# Nanobody designs against a DUF5615 domain-containing protein

The target is a DUF5615 domain-containing protein from Poribacteria bacterium.

Target sequence: MKILIDMNLSIEWVNIFEQHGWHAVHWQEIGDPRASDYTIMDWALANNYVVFTRDLNFGMFLATTRAQGPSVIQVRRPNTLPHNFEDWFVEILHQHEAALERGALLTVDGDRARMRLLPFPAGGL

Starting nanobody, numbered sequentially along the chain: QVQLVESGGGLVQAGGSLRLSCAASGYTSSILIMGWFRQAPGKEREGVAAMNLGDGSTLYADSVKGRFTISRDKGKNTVYLQMDSLKPEDTATYYCAALRRTGEYEYKLHWGQGTQVTVSS

Computed backbone of the complex, before any changes:
């Protein structure tokens, strides 16, 4: 899968994802650093990227529009340095790579992670 | 729930050895990874060693490679950290951690209480 790293996460994640066999780019190498979340999501969908971000707005957009993509990986952990988290997080991604390629929201918050398939059900606001 | 109980911490002189153990109990069949983190005062918690319980593969922080060894008790959810050639910079609280799959699409990272390792010169 291909991963687009949002402005609120370190460019160091490019190397971590590539070491695990995933192509990755940071948004600062693609477009305007001040681009809206909608612009980043539209680009990711058009180019078949999974969005990696700390911003809750991406998940809210998917929920309110019932979009089928792009897939989003949201992390809320205070420590986002890759080597403190790498093995544990990478295992979750490997378990669900196929779902992330088809449309999913993965949320990593504190000591918990949860994935939900897109589109969200109409009653599951 | 999973409970993690650590033991084996203490005071040791530089160049010495300690063996930490972590016993997991409760809903242990869904544990994917067990491993060790450490936190020194004023520093962020960092990974030390990890073992994938499915295939037995291991990973070590660069700072401990060749000195520390993670192992498991076959048939039990107990992991060990053998710490050799200890240095004062290894002084930290050591935490056992377990990544558990709690549902088809859900995961939880469980932590032990921590055990103190102090390496004196």
């Amino acid at each position: 899968m291909k991963i687009l790293i949002d402005m609120n996460l370190s460019i160091e994640w490019v190397n971590i994802f590539e070491q695990h066999g995933w192509h990755a780019v940071h948004w600062q190498e693609i477009g305007d650093p001040r681009a809206s979340d909608y612009t980043i999501m539209d680009w990711a969908l058009a180019n078949n990227y999974v969005v990696f971000t700390r911003d809750l707005n991406f998940g809210m957009f998917l929920a309110t529009t019932r979009a089928q993509g792009p897939s989003v990986i949201q992390v809320r952990r205070p420590n986002t340095l890759p080597h403190n988290f790498e093995d544990w997080f990478v295992e979750i991604l490997h378990q669900h790579e196929a779902a992330l390629e088809r449309g999913a929201l993965l949320t990593v918050d504190g000591d918990r992670a949860r994935m939900r398939l897109l589109p969200f059900p109409a009653g599951g606001l | 729930q999973v409970q993690l109980v650590e033991s084996g911490g203490g005071l040791v002189q530089a160049g010495g050895s300690l063996r930490l153990s972590c016993a997991a109990s409760g809903y242990t069949s869904s544990i994917l990874i067990m491993g060790w983190f450490r936190q020194a005062p004023g520093k962020e918690r960092e990974g030390v060693a990890a073992m994938n319980l499915g295939d037995g593969s291991t990973l070590y922080a660069d700072s401990v490679k060749g000195r520390f060894t993670i192992s498991r008790d076959k048939g039990k959810n107990t992991v060990y950290l053998q710490m050799d050639s200890l240095k004062p910079e290894d002084t930290a609280t050591y935490y056992c951690a377990a990544l558990r799959r709690t549902g088809e699409y859900e995961y939880k990272l469980h932590w032990g209480q921590g055990t103190q390792v102090t390496v004196s010169s």

All structures and changes in binding described here are computational predictions, not measurements.

## The CDR3 strand and its surroundings

The first design combines Y107L and K108Y in the binder's CDR3 and ranks far lower than the start. The model cannot place it reliably. Originally, Y107 rests against target I92, Q95 and H96, hydrogen-bonds to H96 and pairs its backbone with target A113, while K108 lies against the like-charged target R112. Leucine cannot make the side-chain hydrogen bond, but the two substitutions' effects cannot be separated.

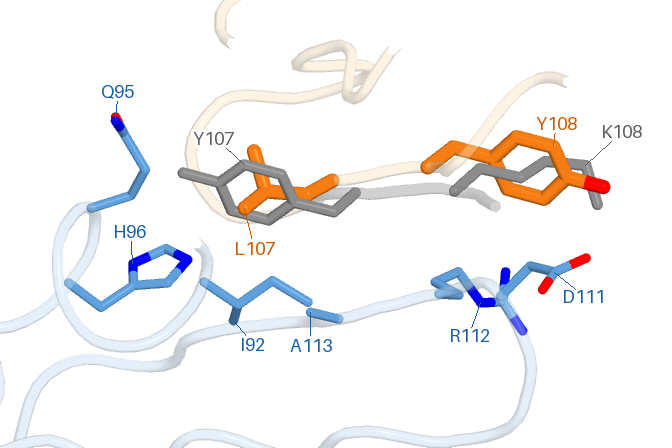
Y107L and K108Y near target I92, H96 and R112, with old side chains gray, new ones orange and target residues blue. Throughout, dashed lines are the polar contacts of just the one model drawn; the text follows the consensus of the predictions, so the two can differ.

Y107N with L109Q gives a large predicted loss, again without a dependable pose. In the start, L109 contacts target W88 and D111 and forms a backbone hydrogen bond with D111. Polar amides at both positions plausibly suit the nonpolar target I92 and W88 poorly.

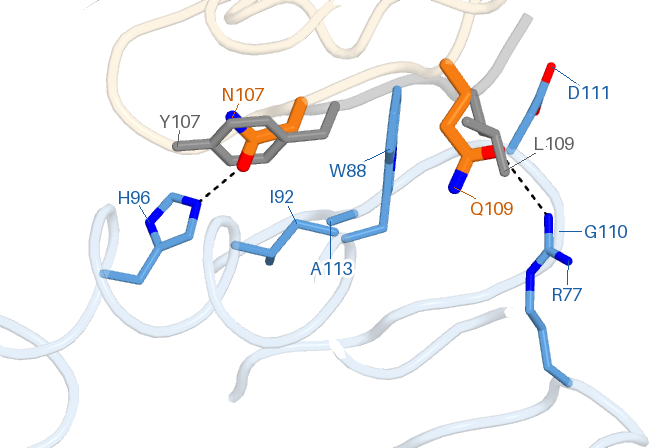
Y107N and L109Q near target W88, I92, H96 and D111.

A design carrying A97W and Y107M is expected to be a much weaker binder, and its placement is uncertain. A97 sits against target W88, where a second tryptophan may not fit, although methionine at 107 could also contribute.

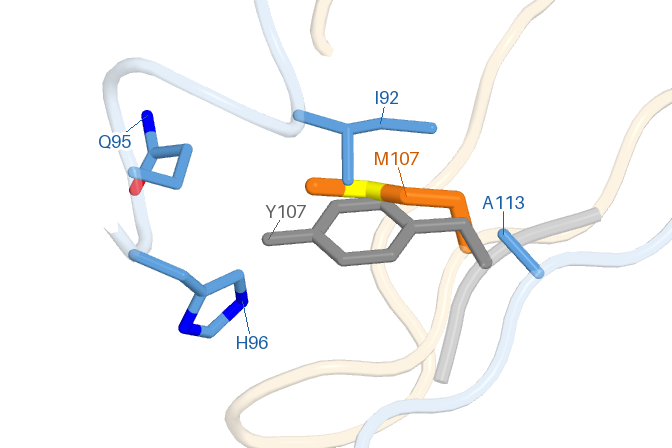
Y107M, overlaid on the starting pose, near target I92, Q95 and H96.

L32K in CDR1, paired with L109K, comes out behind in the prediction. L32 only grazes target E91, and K32 finds no lasting partner. K109 keeps the leucine's contacts, and binder N52 gains a hydrogen bond to E91. The contacts do not explain the loss, though burying a charge beside target W88 may be costly.

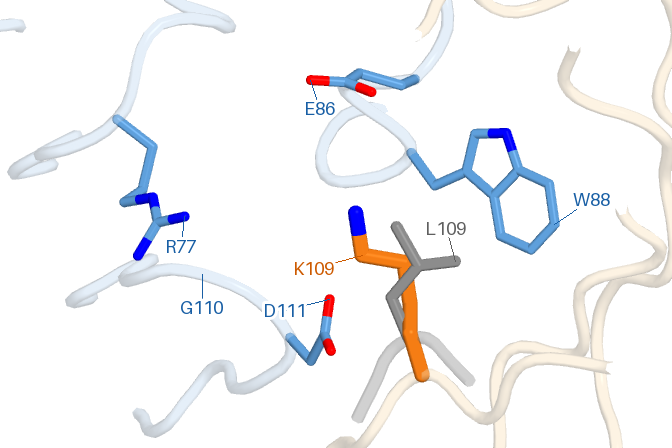
L109K near target R77, W88 and D111.

Y107F and L109M together are predicted to be strongly deleterious, leaving no well-defined complex. Phenylalanine lacks the hydroxyl that can bond to target H96, and methionine is more flexible than leucine against target W88. Either change could matter.

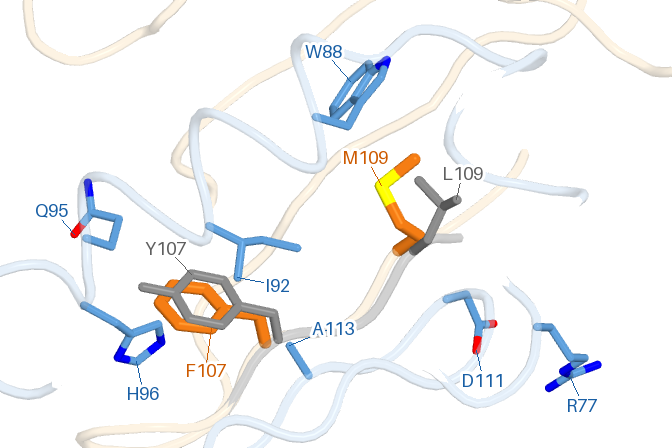
Y107F and L109M near target W88, I92 and H96.

With Y105R and L109S, the design ranks far lower and has no reliable binding mode. Y105 lies on target H96, M115 and L117 and pairs its backbone with M115. Arginine brings charge to this largely nonpolar patch, while serine offers target W88 little surface.

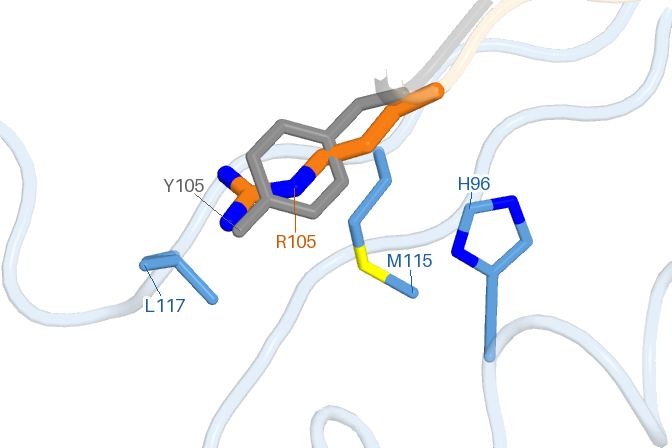
Y105R near target H96, M115 and L117.

I31L with Y107D also produces a large predicted loss and an unresolved pose. I31 has no persistent target contact, so the likelier cause is the short, charged aspartate facing target I92. The starting design remains the current lead.

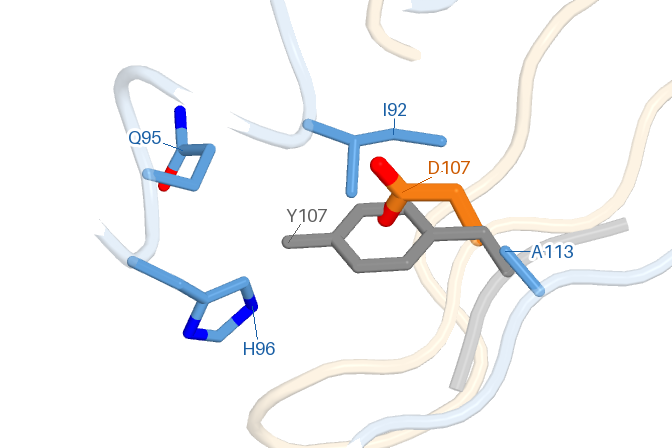
Y107D, overlaid on the starting pose, near target I92, Q95 and H96.

## CDR1 and CDR3 along the target helix

The design with I33M in CDR1 and L109F is expected to be a stronger binder. M33 retains the contacts with target W88 and E91. F109 keeps the leucine's contacts and also reaches target F85, suggesting a fuller aromatic cluster, though neither substitution is tested alone. In the framework, F37 gains target P82 and F85, R45 pairs its backbone with target H83, and W111 loses its hydrogen bond to target D111. This design becomes the current lead.

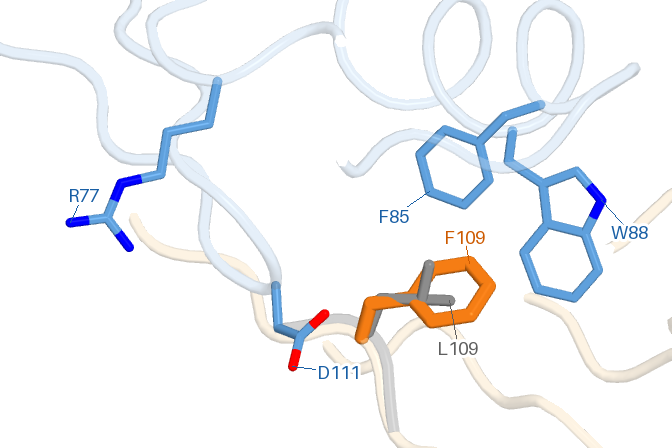
L109F near target F85, W88 and D111.

Adding A98M, Y105F and Y107L yields a predicted gain, and all three carry forward. M98, like the alanine, only brushes target W88. F105 gives up target H96 but stays on M115 and L117. L107 loses the hydrogen bond to H96 while still covering target I92, Q95 and H96. Both backbone pairings survive, and binder E106 gains a salt bridge to target R112.

Neither tyrosine hydroxyl appears essential here. Y107L also occurs in the first design, so that loss may reflect K108Y or the different surrounding residues.

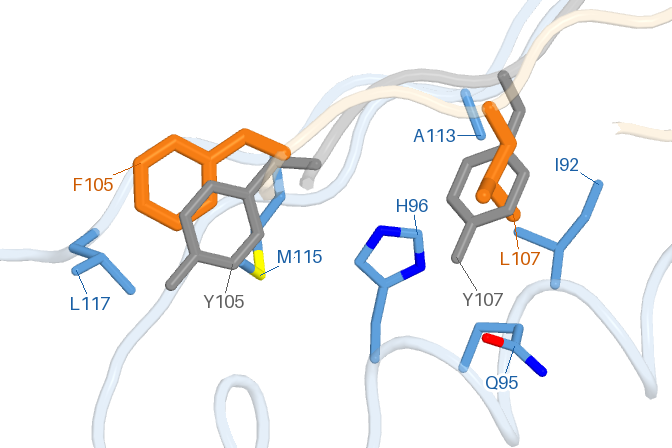
Y105F and Y107L near target I92, H96, M115 and L117.

## CDR2

D55G with L59Y ranks higher and becomes the current lead. Position 55 makes no sustained target contact before or after. Y59 lies against target D87 as leucine did, and binder L99 loses contact with target E91. The contacts offer no clear explanation, although removing a negative charge may help near the acidic D87 and E91.

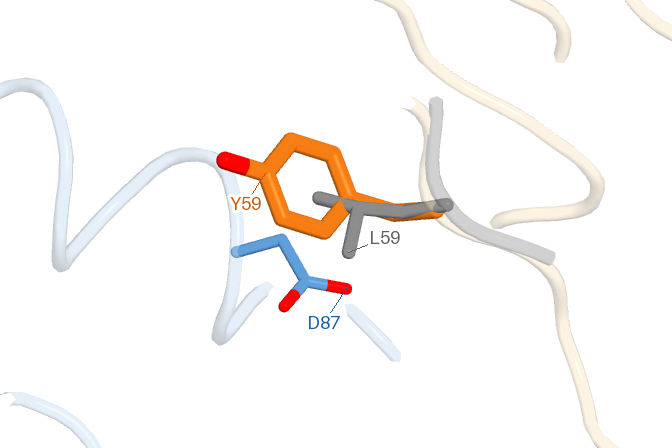
L59Y beside target D87.

## The surface around target W88 and I92

M33L with L107F is predicted to be deleterious relative to the current lead. L33 keeps the methionine's partners. F107 retains target Q95, H96 and the A113 backbone bond but loses I92, which binder L99 now touches. Binder Y59 gains a hydrogen bond to target E91, while G47 loses one to target N84. The rigid ring may fit less well than leucine, but M33L could share responsibility.

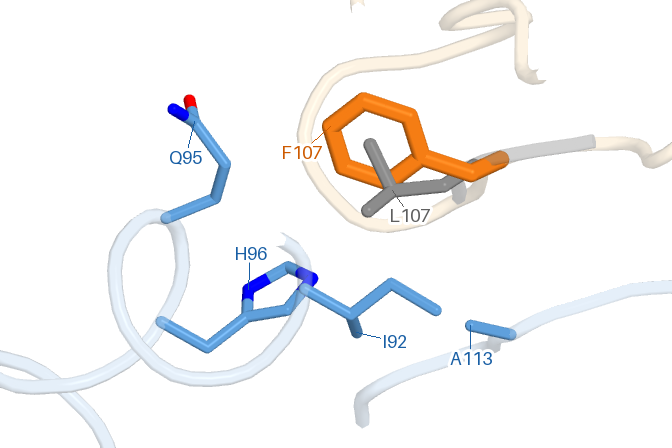
L107F near target I92, Q95, H96 and A113.

The combination of M33N, G35P and L99Y comes out far behind in the prediction, with no credible placement. All three original residues border target W88. Asparagine reduces the nonpolar surface there, proline may distort the nanobody's strand, and tyrosine may crowd the site.

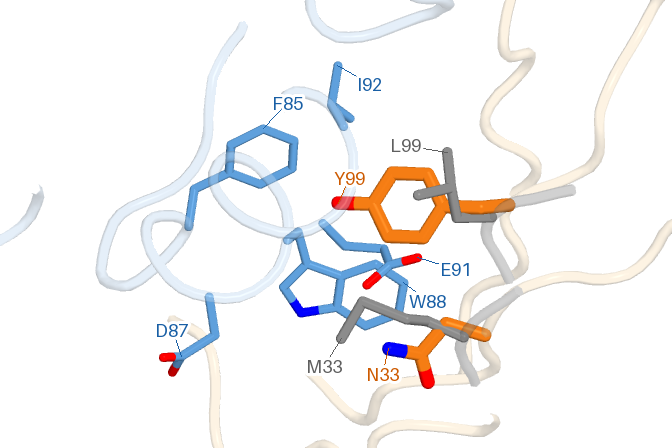
M33N and L99Y, overlaid on the current lead's pose, near target W88, E91 and I92.

A large predicted loss follows N52R, F105M and L107G, and the model settles on no pose. In the current lead, N52 hydrogen-bonds to target E91 and F105 covers target M115 and L117. Glycine removes the side chain facing target I92 and may loosen CDR3, a plausible but unisolated cause.

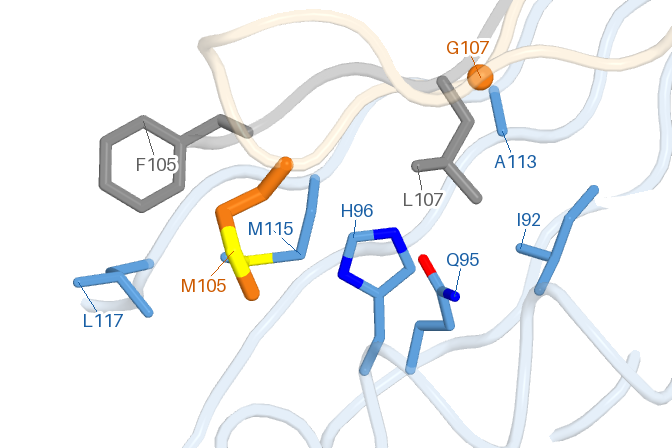
F105M and L107G near target I92, H96, M115 and L117.

R101M with F109M is expected to be a much weaker binder. R101 hydrogen-bonds to target Q95, which M101 hardly reaches. In the current lead, F109 spans target F85, I92 and G110 through R112. M109 keeps F85 and D111 and touches W88 but loses the rest, and binder E44 parts from target H83. Both the lost polar bond and the reduced packing may contribute.

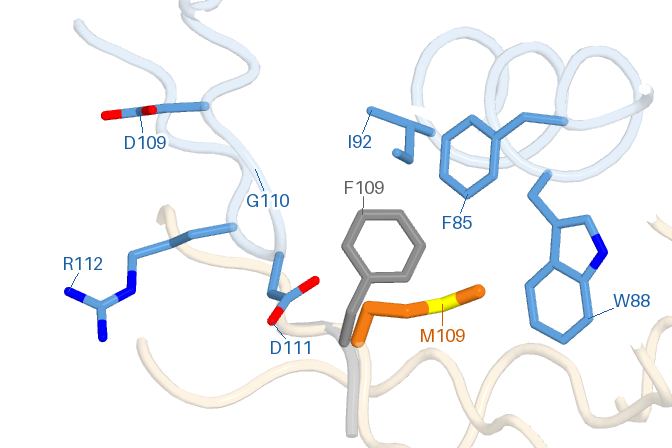
F109M near target F85, W88, I92 and D111.

Y59S with L107I is predicted to be neutral, so the current lead stays. S59 trades packing against target D87 for a hydrogen bond to it, and I107 reproduces the leucine's contacts. Binder L99 gains target E91 and I92, while F109 loses target R112. Both substitutions appear tolerated, unless their effects cancel.

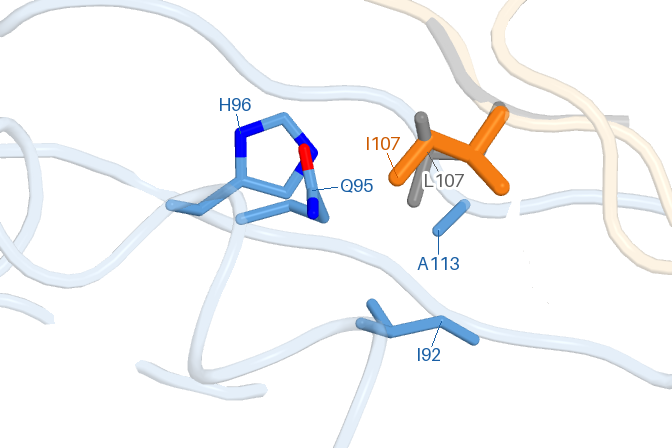
L107I near target I92, Q95, H96 and A113.

G35L, L99M and E106S together rank far lower. L35 now presses on target F85 and W88, and M99 extends from W88 to E91 and I92, but the nanobody shifts. Binder M33 loses W88, and framework contacts with target P82 and H83 are lost. S106 cannot form the glutamate's salt bridges to target R112 and R114. The added bulk may displace the binder more than it improves packing.

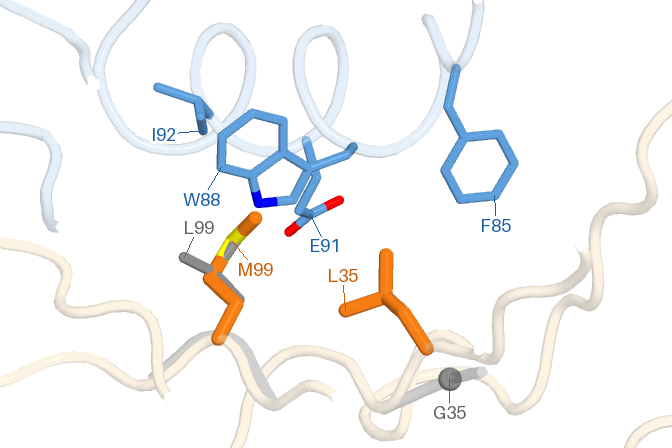
G35L and L99M near target F85, W88, E91 and I92.

The design with G35L, L107T and F109Y shows a large predicted loss and cannot be positioned with confidence. Leucine again fills the space that G35 leaves beside target W88. T107 offers target I92 less nonpolar surface, and Y109 adds a hydroxyl that may lack room or a partner.

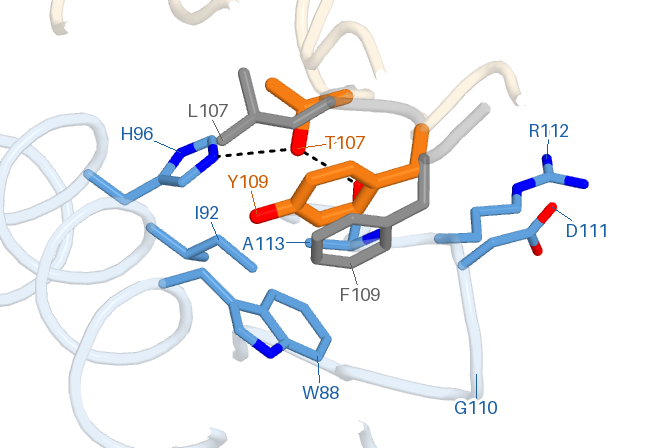
L107T and F109Y near target W88, I92, H96 and D111.

## The complete interface

The best design carries I33M, D55G, L59Y, A98M, Y105F, Y107L and L109F. It ranks far higher than the start, and its interface is predicted with confidence.

Final sequence: QVQLVESGGGLVQAGGSLRLSCAASGYTSSILMMGWFRQAPGKEREGVAAMNLGGGSTYYADSVKGRFTISRDKGKNTVYLQMDSLKPEDTATYYCAMLRRTGEFELKFHWGQGTQVTVSS

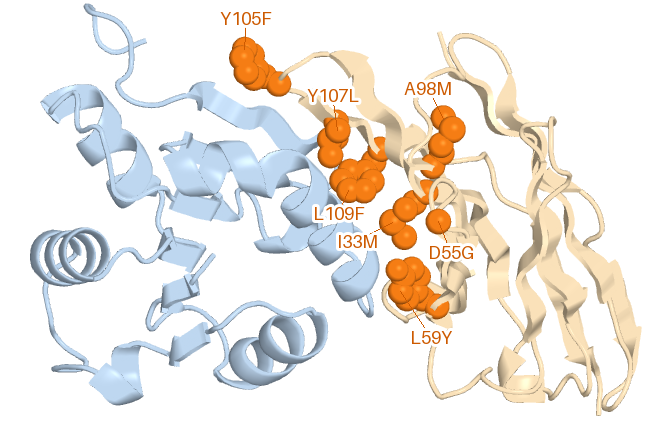
The final complex, with the target pale blue, the binder pale orange and side chains that differ from the start as orange spheres.

The predictions favor a CDR3 whose backbone at 105, 107 and 109 pairs with target M115, A113 and D111. Its side chains should be largely hydrophobic: an aromatic at 105 over target M115 and L117, leucine or isoleucine at 107 against target I92, and phenylalanine at 109 reaching target F85. Binder M33, F37, A50, A97 and L99 surround target W88, while framework residues 44 to 47 meet target P82 through N84.

The preferred polar contacts are binder E106 with target R112 and R114, R101 with target Q95, and N52 with target E91. Position 59 accommodates either packing or hydrogen bonding with target D87.

The models disfavor designs with small polar or charged residues at 107 and 109, charge at 105, or added bulk at 35 and 97. Because every design changes several residues, these preferences are inferences from combinations.